A loop leucine, flanked by glycine and threonine, offered both its side chain and its backbone to the antibody Fv designed against this target, a gammaproteobacterial CRM domain-containing protein. All structures and binding effects described here were model predictions and should not be taken as experimental findings.

Target sequence: MAISNEQRKAYRAIGHQLNPIVTIASNGLTEGVIEELNRALDDHELIKIKVSVGDRELKKEVIAEVLKISKAELVQQIGNTALLIRRNPKAKPNLSNLKRL

Starting Fv: VH: QVQLVQSGAEVKKPGSSVKVSCKASGGSFKYKVISWVRQAPGQGLEWMGGILPYLDTANYAQKFQGRVTITADESTSTAYMELSSLRSEDTAVYYCARSNSAIIFLSEFDVWGQGTMVTVSS VL: QSVLTQPPSVSGAPGQRVTISCTGGNSNIGLRYGVHWYQQLPGAAPKLLIYGNKKRPSGVPDRFSGSQSGTSASLAITGLQADDEADYYCQSGDVKLKTMFFGGGTQLTVL

Modelled complex:
């Protein structure tokens, strides 16, 4: 479901204080990385990832595939980081970046 | 141990179709791209396309667009390649190969099937 | 005409070093996502030797090494052995064309 402009603004404000917790690099979008990504989204809902590839167009393709596989939405992309949202109604309040921050 | 086992050799007439199977065992299937690569006698390797079973999405090399269909069945861990409107120049060994990344066109092929010879003769 | 260009053949004596080049463009080899290399022994399926420009899968000896610079990549084989006689292929994706390419292949002869 598409996030509203108001929600996007709120998510960006929270995301500003987050550090990347998942990195996608030259090894690509492997099963282990996908599992780590889904676990992070399940726990924290709003996460920042780092995409460390050497090309702007390749970075765009990697982020597009991340969104397809995770079913997350892109809130913001700055340089090599992307802020992703995937809500989980059962996320623990002390782990969710939407609730603890 | 990951293995890819392909269906047996086929002899086909021009204008017909062939469907080759590739059964994966000894590893996860749904997040692994399965690609198809062919090699005509005495020639090099040619990528035909690939599929990510989880998304059920396939990408095809431009040369084969419209003639090739790649599918996957997660319940049997099997991928299929169907090539239609066969011509004599489609005579080749057809390999399936597993990619370690979910991005179809950017991954290395770490496991290969044994190959399936398809002969197209009039 | 292959998008990735390899020499058709190379040769070397046992114990020597050979290199095999692979030349492409900015939207494929120049991406630094990785060039991959395969060995194909006569009558066999290809086998992954090098991925991501220079990484070796488990079981591939360190006398096989890879490098990449600009739009070119290279496979080096040291300590040549008779059973290294095979065809070698480079492979790279192309982000602009959203496809992938193999090089034309290089036949290695061990004299």
């Amino acid at each position: 479901m598409a996030i509203s402009n108001e929600q996007r603004k709120a998510y960006r404000a929270i995301g500003h204080q987050l550090n990347p917790i998942v990195t996608i690099a030259s090894n690509g979008l492997t099963e282990g990385v996908i599992e780590e990504l889904n676990r992070a989204l399940d726990d924290h809902e709003l996460i920042k990832i780092k995409v460390s590839v050497g090309d702007r167009e390749l970075k765009k393709e990697v982020i597009a595939e991340v969104l397809k596989i995770s079913k997350a939405e892109l809130v913001q992309q700055i340089g090599n980081t992307a802020l992703l949202i995937r809500r989980n109604p059962k996320a623990k309040p002390n782990l969710s970046n939407l609730k603890r921050l | 141990q990951v293995q890819l086992v392909q269906s047996g050799a086929e002899v086909k007439k021009p204008g017909s179709s062939v469907k080759v199977s590739c059964k994966a065992s000894g590893g996860s299937f749904k997040y692994k791209v399965i690609s198809w690569v062919r090699q005509a006698p005495g020639q090099g390797l040619e990528w035909m396309g690939g599929i990510l079973p989880y998304l059920d999405t396939a990408n095809y090399a431009q040369k084969f667009q419209g003639r090739v269909t790649i599918t996957a069945d997660e319940s049997t861990s099997t991928a299929y390649m169907e090539l239609s409107s066969l011509r004599s120049e489609d005579t080749a060994v057809y390999y399936c190969a597993r990619s370690n990344s979910a991005i179809i066109f950017l991954s290395e092929f770490d496991v290969w099937g044994q190959g399936t010879m398809v002969t197209v003769s009039s | 005409q292959s998008v990735l260009t390899q020499p058709p053949s190379v040769s070397g004596a046992p114990g020597q070093r050979v290199t095999i080049s692979c030349t492409g463009g900015n939207s494929n080899i120049g991406l630094r996502y990785g060039v991959h290399w395969y060995q194909q022994l006569p009558g066999a399926a290809p086998k992954l030797l090098i991925y991501g420009n220079k990484k070796r899968p488990s079981g591939v000896p360190d006398r096989f090494s890879g490098s990449q610079s600009g739009t070119s990549a290279s496979l080096a084989i040291t300590g040549l052995q008779a059973d290294d006689e095979a065809d070698y292929y480079c492979q790279s994706g192309d982000v602009k064309l959203k496809t992938m390419f193999f090089g034309g292949g290089t036949q290695l002869t061990v004299l």

Numbering ran sequentially along each chain. HC and LC mark the binder's heavy and light chains; residues without a chain label belong to the target. That leucine, Leu29, met HC Ala102 and HC Ile103 of CDR-H3, beside helices bearing acidic and hydrophobic side chains. Each variant was built on and compared with the baseline, the best design up to that point, and its replacements were dropped unless stated otherwise.

Against the target, the LC p.Tyr33Arg form was predicted to perform worse than the baseline. The CDR-L1 tyrosine had rested against Val53 and Leu58, whereas arginine only grazed Leu58. A flexible, charged side chain probably covered this hydrophobic patch less well than a ring.

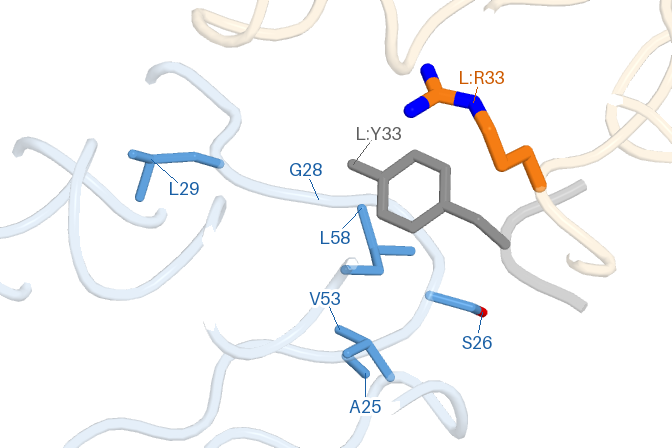
LC p.Tyr33Arg near Val53 and Leu58, with the old side chain gray, the new one orange and target residues blue. Dashes in these pictures mark polar contacts in a single prediction; the description keeps to bonds found in a majority of the models.

HC p.Tyr31Arg probably left the binder holding the target far less tightly, according to the prediction. This CDR-H1 tyrosine had lain against Glu31 and Ile34. Although arginine might seem suited to a nearby glutamate, the variant could not be placed reliably on the target, so its contacts remained unknown.

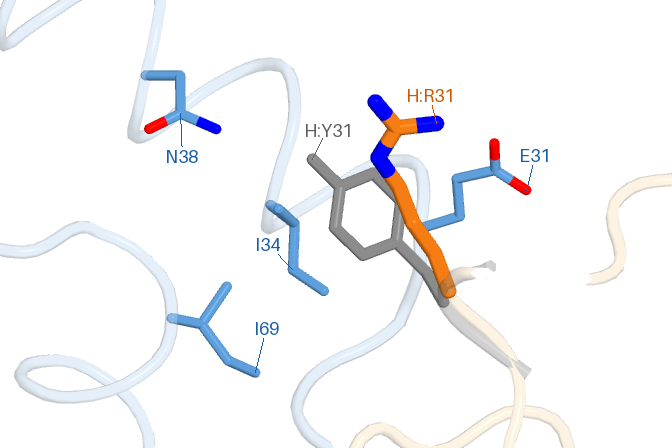
HC p.Tyr31Arg, laid onto the earlier design's pose, with Glu31, Ile34, Asn38 and Ile69.

There was reason to expect that HC p.Leu52Glu made binding neither stronger nor weaker. In CDR-H2, leucine's contact with Ile69 gave way to a negative charge near Glu65, and HC Ser28 lost its hydrogen bond to Glu31. These unfavorable-looking changes did not explain the neutral result.

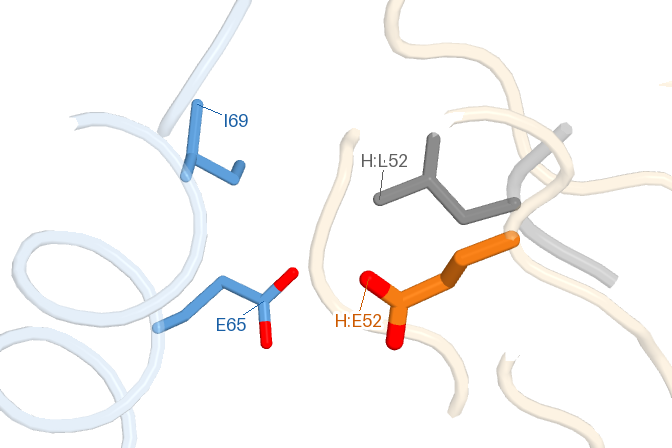
HC p.Leu52Glu with Glu65 and Ile69.

For HC p.Leu52Phe together with HC p.Ser101Gly, the modelled consequence was that binding held. Phenylalanine kept the Ile69 contact, and glycine in CDR-H3, like serine, only brushed Leu29. Elsewhere, LC Arg32 settled against Val53 and Gly54 while HC Ile103 left Leu29, changes that may have offset each other.

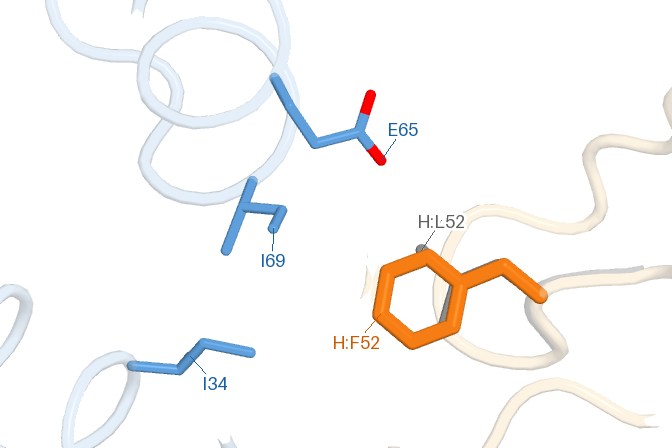
HC p.Leu52Phe with Ile34, Glu65 and Ile69.

With HC p.Tyr54Ile and HC p.Asn100His in place, computed binding was weaker than for the baseline. Isoleucine in CDR-H2 lost tyrosine's contact with Ile69, while histidine in CDR-H3, like asparagine, merely skimmed Leu29, Thr30 and Glu31. LC Arg32 gained contact with Gly54. The missing ring was a plausible cause, but neither replacement was tested alone.

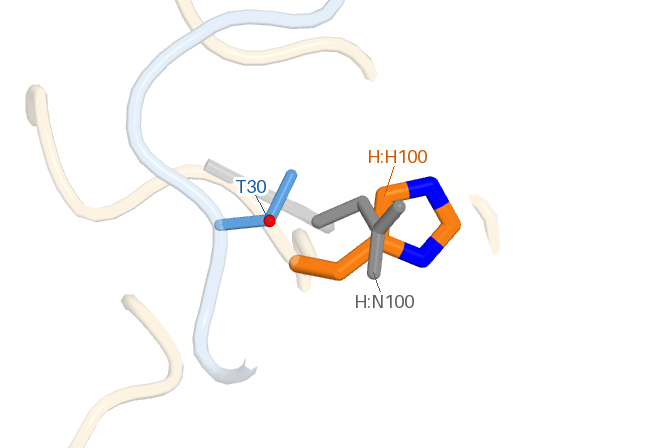
HC p.Asn100His with Thr30.

As for HC p.Ser28Arg, the binder was predicted to grip the target more loosely. The CDR-H1 serine had hydrogen-bonded to Glu31; arginine lay against that residue and formed salt bridges with it and Glu35. The contacts alone did not explain the decline, though exposed salt bridges often barely repay the cost of shedding water and immobilizing a long side chain.

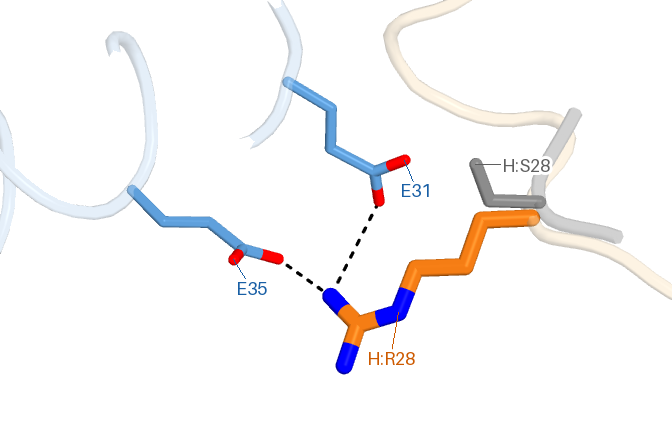
HC p.Ser28Arg with Glu31 and Glu35.

Against the target, the HC p.Tyr31Ile form performed far worse than the baseline in the model. As with arginine, no dependable arrangement of the complex emerged. Hydrophobicity alone seemed insufficient, suggesting that Glu31 and Ile34 suited tyrosine's broad, flat side chain.

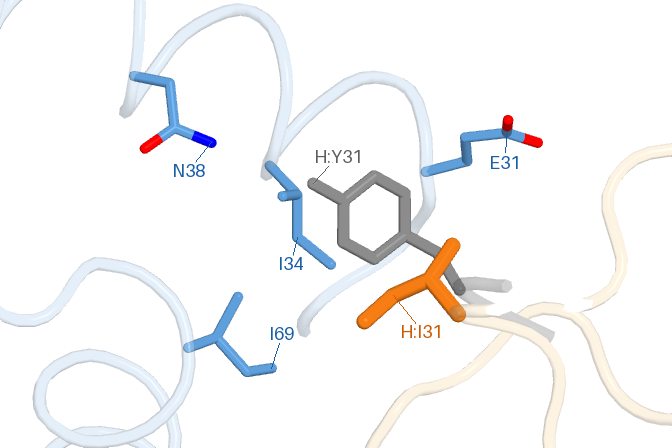
HC p.Tyr31Ile with Glu31, Ile34, Asn38 and Ile69.

HC p.Thr57Glu probably left the binder attached more tightly, as modelled. The CDR-H2 threonine had made no lasting target contact, whereas glutamate reached Lys68 in a salt bridge. That pairing apparently outweighed repulsion from nearby Glu65. This variant became the baseline.

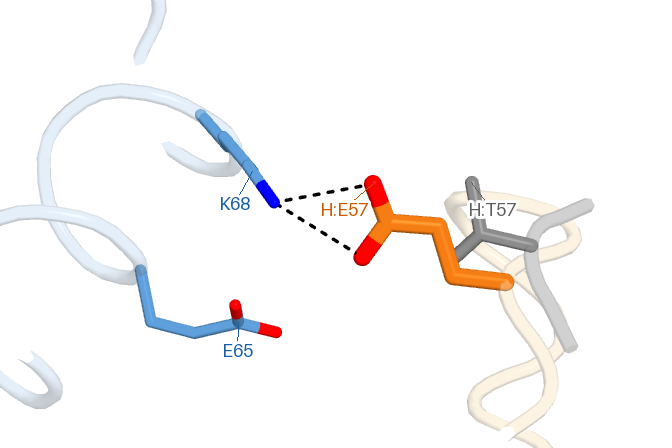
HC p.Thr57Glu with Glu65 and Lys68.

There was reason to expect that LC p.Tyr33Phe left binding strength about where it was. Both rings rested on Leu58. Alongside the arginine result, this suggested that the aromatic surface mattered more than the hydroxyl.

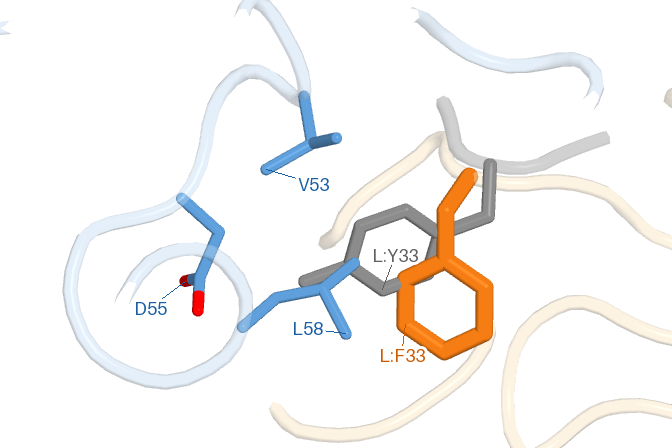
LC p.Tyr33Phe with Val53, Asp55 and Leu58.

For HC p.Ser28Leu, the computed consequence was that binding worsened. Leucine lay against Glu31 but could not reproduce serine's hydrogen bond. Since arginine had also fared poorly despite its polar contacts, added bulk may have been the shared problem.

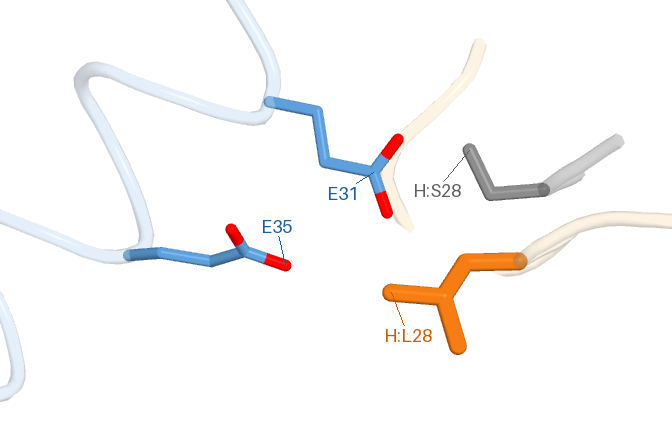
HC p.Ser28Leu with Glu31 and Glu35.

With HC p.Ser101Asn in place, predicted binding was stronger than for the baseline. Serine had only glanced off Gly28, Leu29 and Thr30, whereas asparagine hydrogen-bonded to the Leu29 backbone. Its longer amide side chain probably suited the loop's accessible peptide groups. The replacement joined HC Glu57 in the baseline.

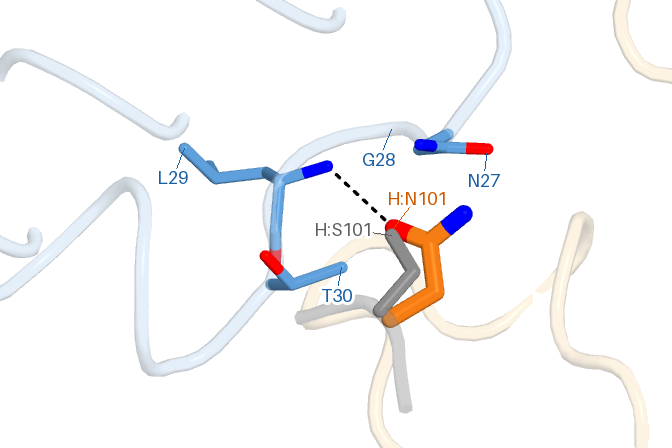
HC p.Ser101Asn with Asn27, Gly28, Leu29 and Thr30.

As for HC p.Ser28Lys combined with LC p.Leu31Phe, the binder was expected to hold the target more loosely. Lysine traded the Glu31 hydrogen bond for a salt bridge with Glu35. In CDR-L1, phenylalanine kept leucine's contact with Asp55 and added Leu58. The decline echoed the other large residues at HC position 28, but the two effects could not be separated.

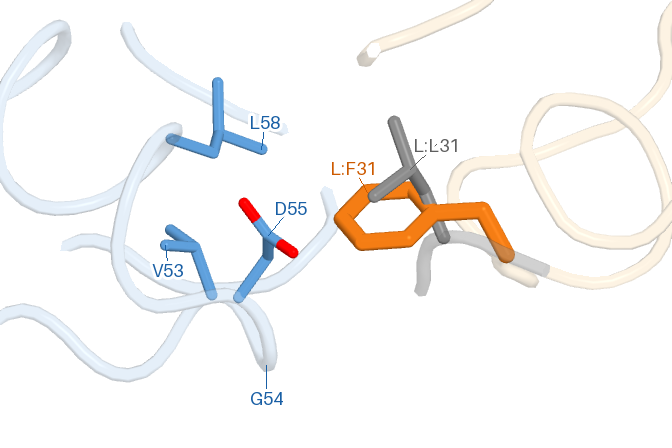
LC p.Leu31Phe with Val53, Gly54, Asp55 and Leu58.

Against the target, the HC p.Glu57Tyr form was computed to perform worse than the baseline. Tyrosine removed both the clash of charges with Glu65 and the salt bridge to Lys68, scarcely reaching either residue. HC Tyr31 also lost a contact it had by then made with Ile69. As with threonine, the absence of a negative charge facing Lys68 seemed costly.

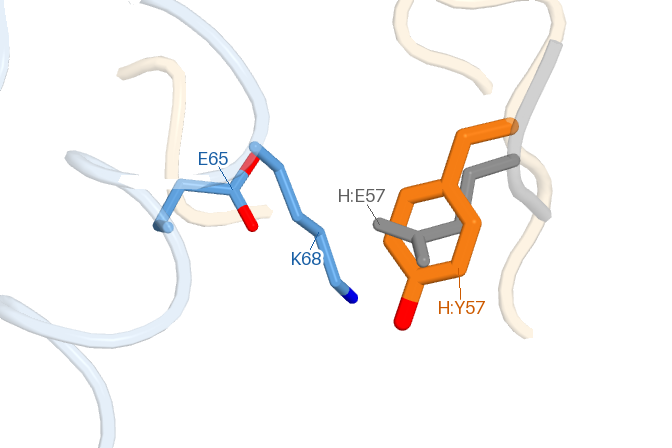
HC p.Glu57Tyr with Glu65 and Lys68.

HC p.Leu52Phe with HC p.Glu108Pro probably left the binder gripping more tightly in the model. Phenylalanine preserved the Ile69 contact, and neither residue at position 108 in CDR-H3 steadily touched the target. However, HC Asn100 now lay against Thr30 and hydrogen-bonded to the Glu31 backbone, and HC Asn101 rested on Gly28. The HC Ser28 bond to Glu31 and the HC Tyr31 contact with Ile69 disappeared. Proline may have shaped CDR-H3 favorably, but it was never tested alone, and phenylalanine's earlier neutral result also came from a pair. Both replacements entered the baseline.

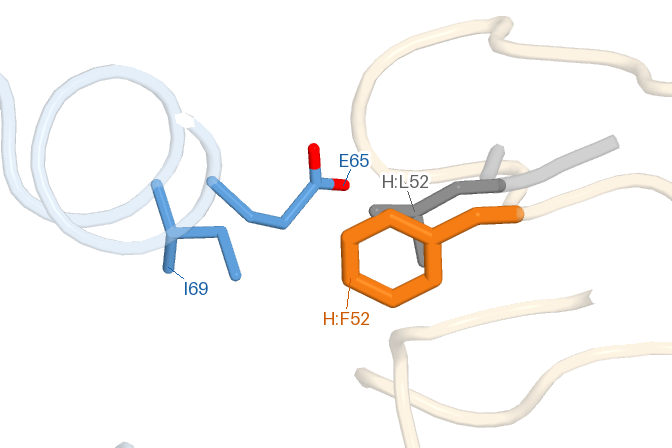
HC p.Leu52Phe with Glu65 and Ile69.

There was reason to expect that LC p.Tyr33Phe, retried on this baseline, made binding neither stronger nor weaker. Tyrosine now touched Ser26, Asn27, Gly28, Val53 and Leu58; phenylalanine touched Asp55 and Leu58. LC Arg32 also lost its contacts with Ser26 and Val53 and its hydrogen bond to the Ser52 backbone. Keeping a ring on Leu58 appeared sufficient.

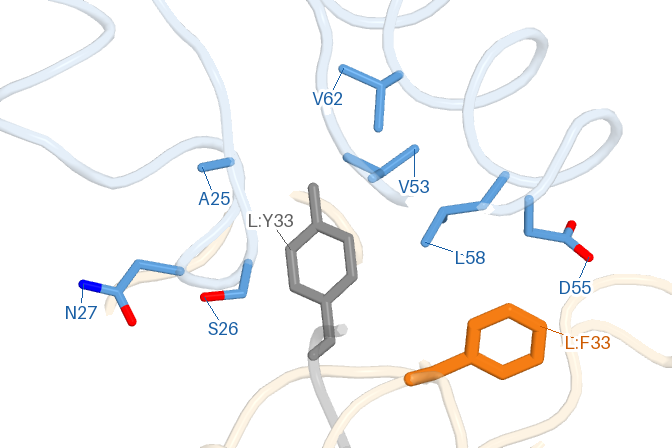
LC p.Tyr33Phe with Ser26, Asn27, Val53, Asp55 and Leu58.

For LC p.Arg32Leu, the predicted consequence was that binding held. In CDR-L1, leucine kept none of arginine's interactions with Ser26, Ser52 and Val53, and HC Ile103 lost contact with Leu29. The contacts did not account for this tolerance, although it agreed with the previous variant.

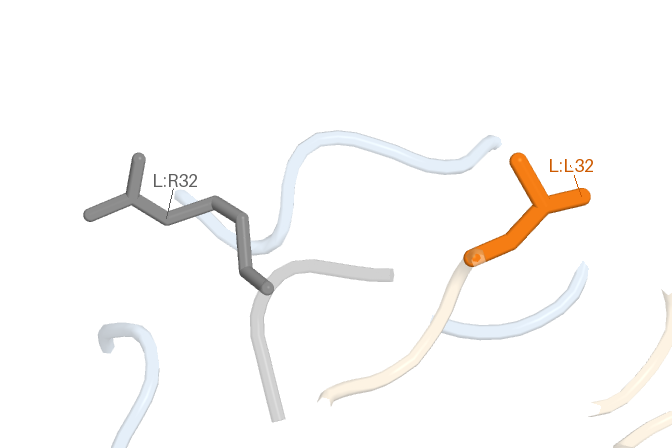
LC p.Arg32Leu, with the old binder laid onto the new pose and no target residue close enough to draw.

With HC p.Asn101Thr in place, modelled binding was weaker than for the baseline. Threonine gave up the Gly28 contact and the Leu29 backbone bond, only brushing the loop. HC Asn100 lost its hold on Thr30 and Glu31, and LC Arg32 left Ser26, while LC Tyr33 gained Asp55. Like serine, threonine seemed too short to do asparagine's job.

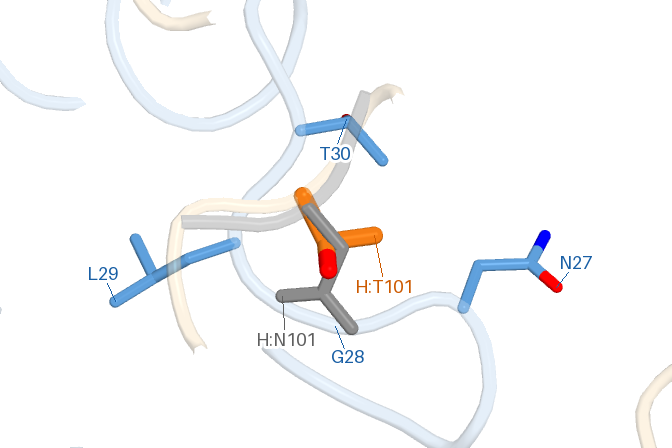
HC p.Asn101Thr with Asn27, Gly28, Leu29 and Thr30.

The best design overall carried HC p.Leu52Phe, p.Thr57Glu, p.Ser101Asn and p.Glu108Pro, with LC unchanged. It was predicted to bind far better than the starting Fv, with a confidently modelled interface.

Final Fv: VH: QVQLVQSGAEVKKPGSSVKVSCKASGGSFKYKVISWVRQAPGQGLEWMGGIFPYLDEANYAQKFQGRVTITADESTSTAYMELSSLRSEDTAVYYCARSNNAIIFLSPFDVWGQGTMVTVSS VL: QSVLTQPPSVSGAPGQRVTISCTGGNSNIGLRYGVHWYQQLPGAAPKLLIYGNKKRPSGVPDRFSGSQSGTSASLAITGLQADDEADYYCQSGDVKLKTMFFGGGTQLTVL

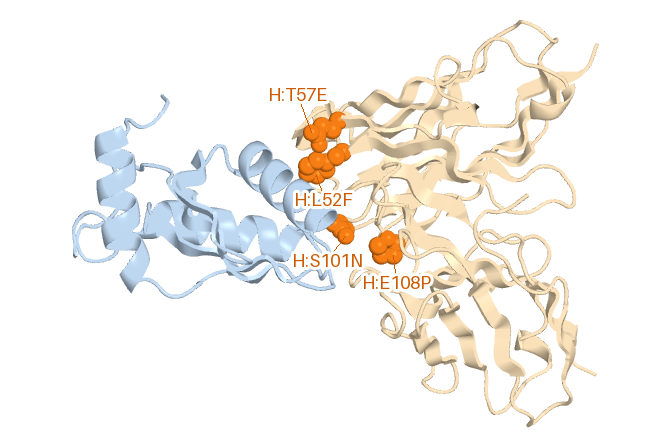
The final complex, with the target pale blue, the binder pale orange and side chains that differ from the start as orange spheres.

For this target, the predictions favored tyrosine at HC 31 against Glu31 and Ile34, an aromatic ring at LC 33 on Leu58, a negative charge at HC 57 facing Lys68, and asparagine at HC 101 reaching the Leu29 backbone. They favored HC Phe52 and HC Pro108 as a pair, and keeping HC Tyr54 and HC Asn100, which were only replaced together. HC Ala102, HC Ile103 and LC Lys98 contacted Leu29, the Val62 helix and Glu61, respectively, but were never varied. LC 32 and HC 52 tolerated quite different side chains. The predictions argued against removing the rings at HC 31 or LC 33, shortening HC 101, or enlarging HC Ser28, even when a larger residue formed salt bridges with the target's glutamates.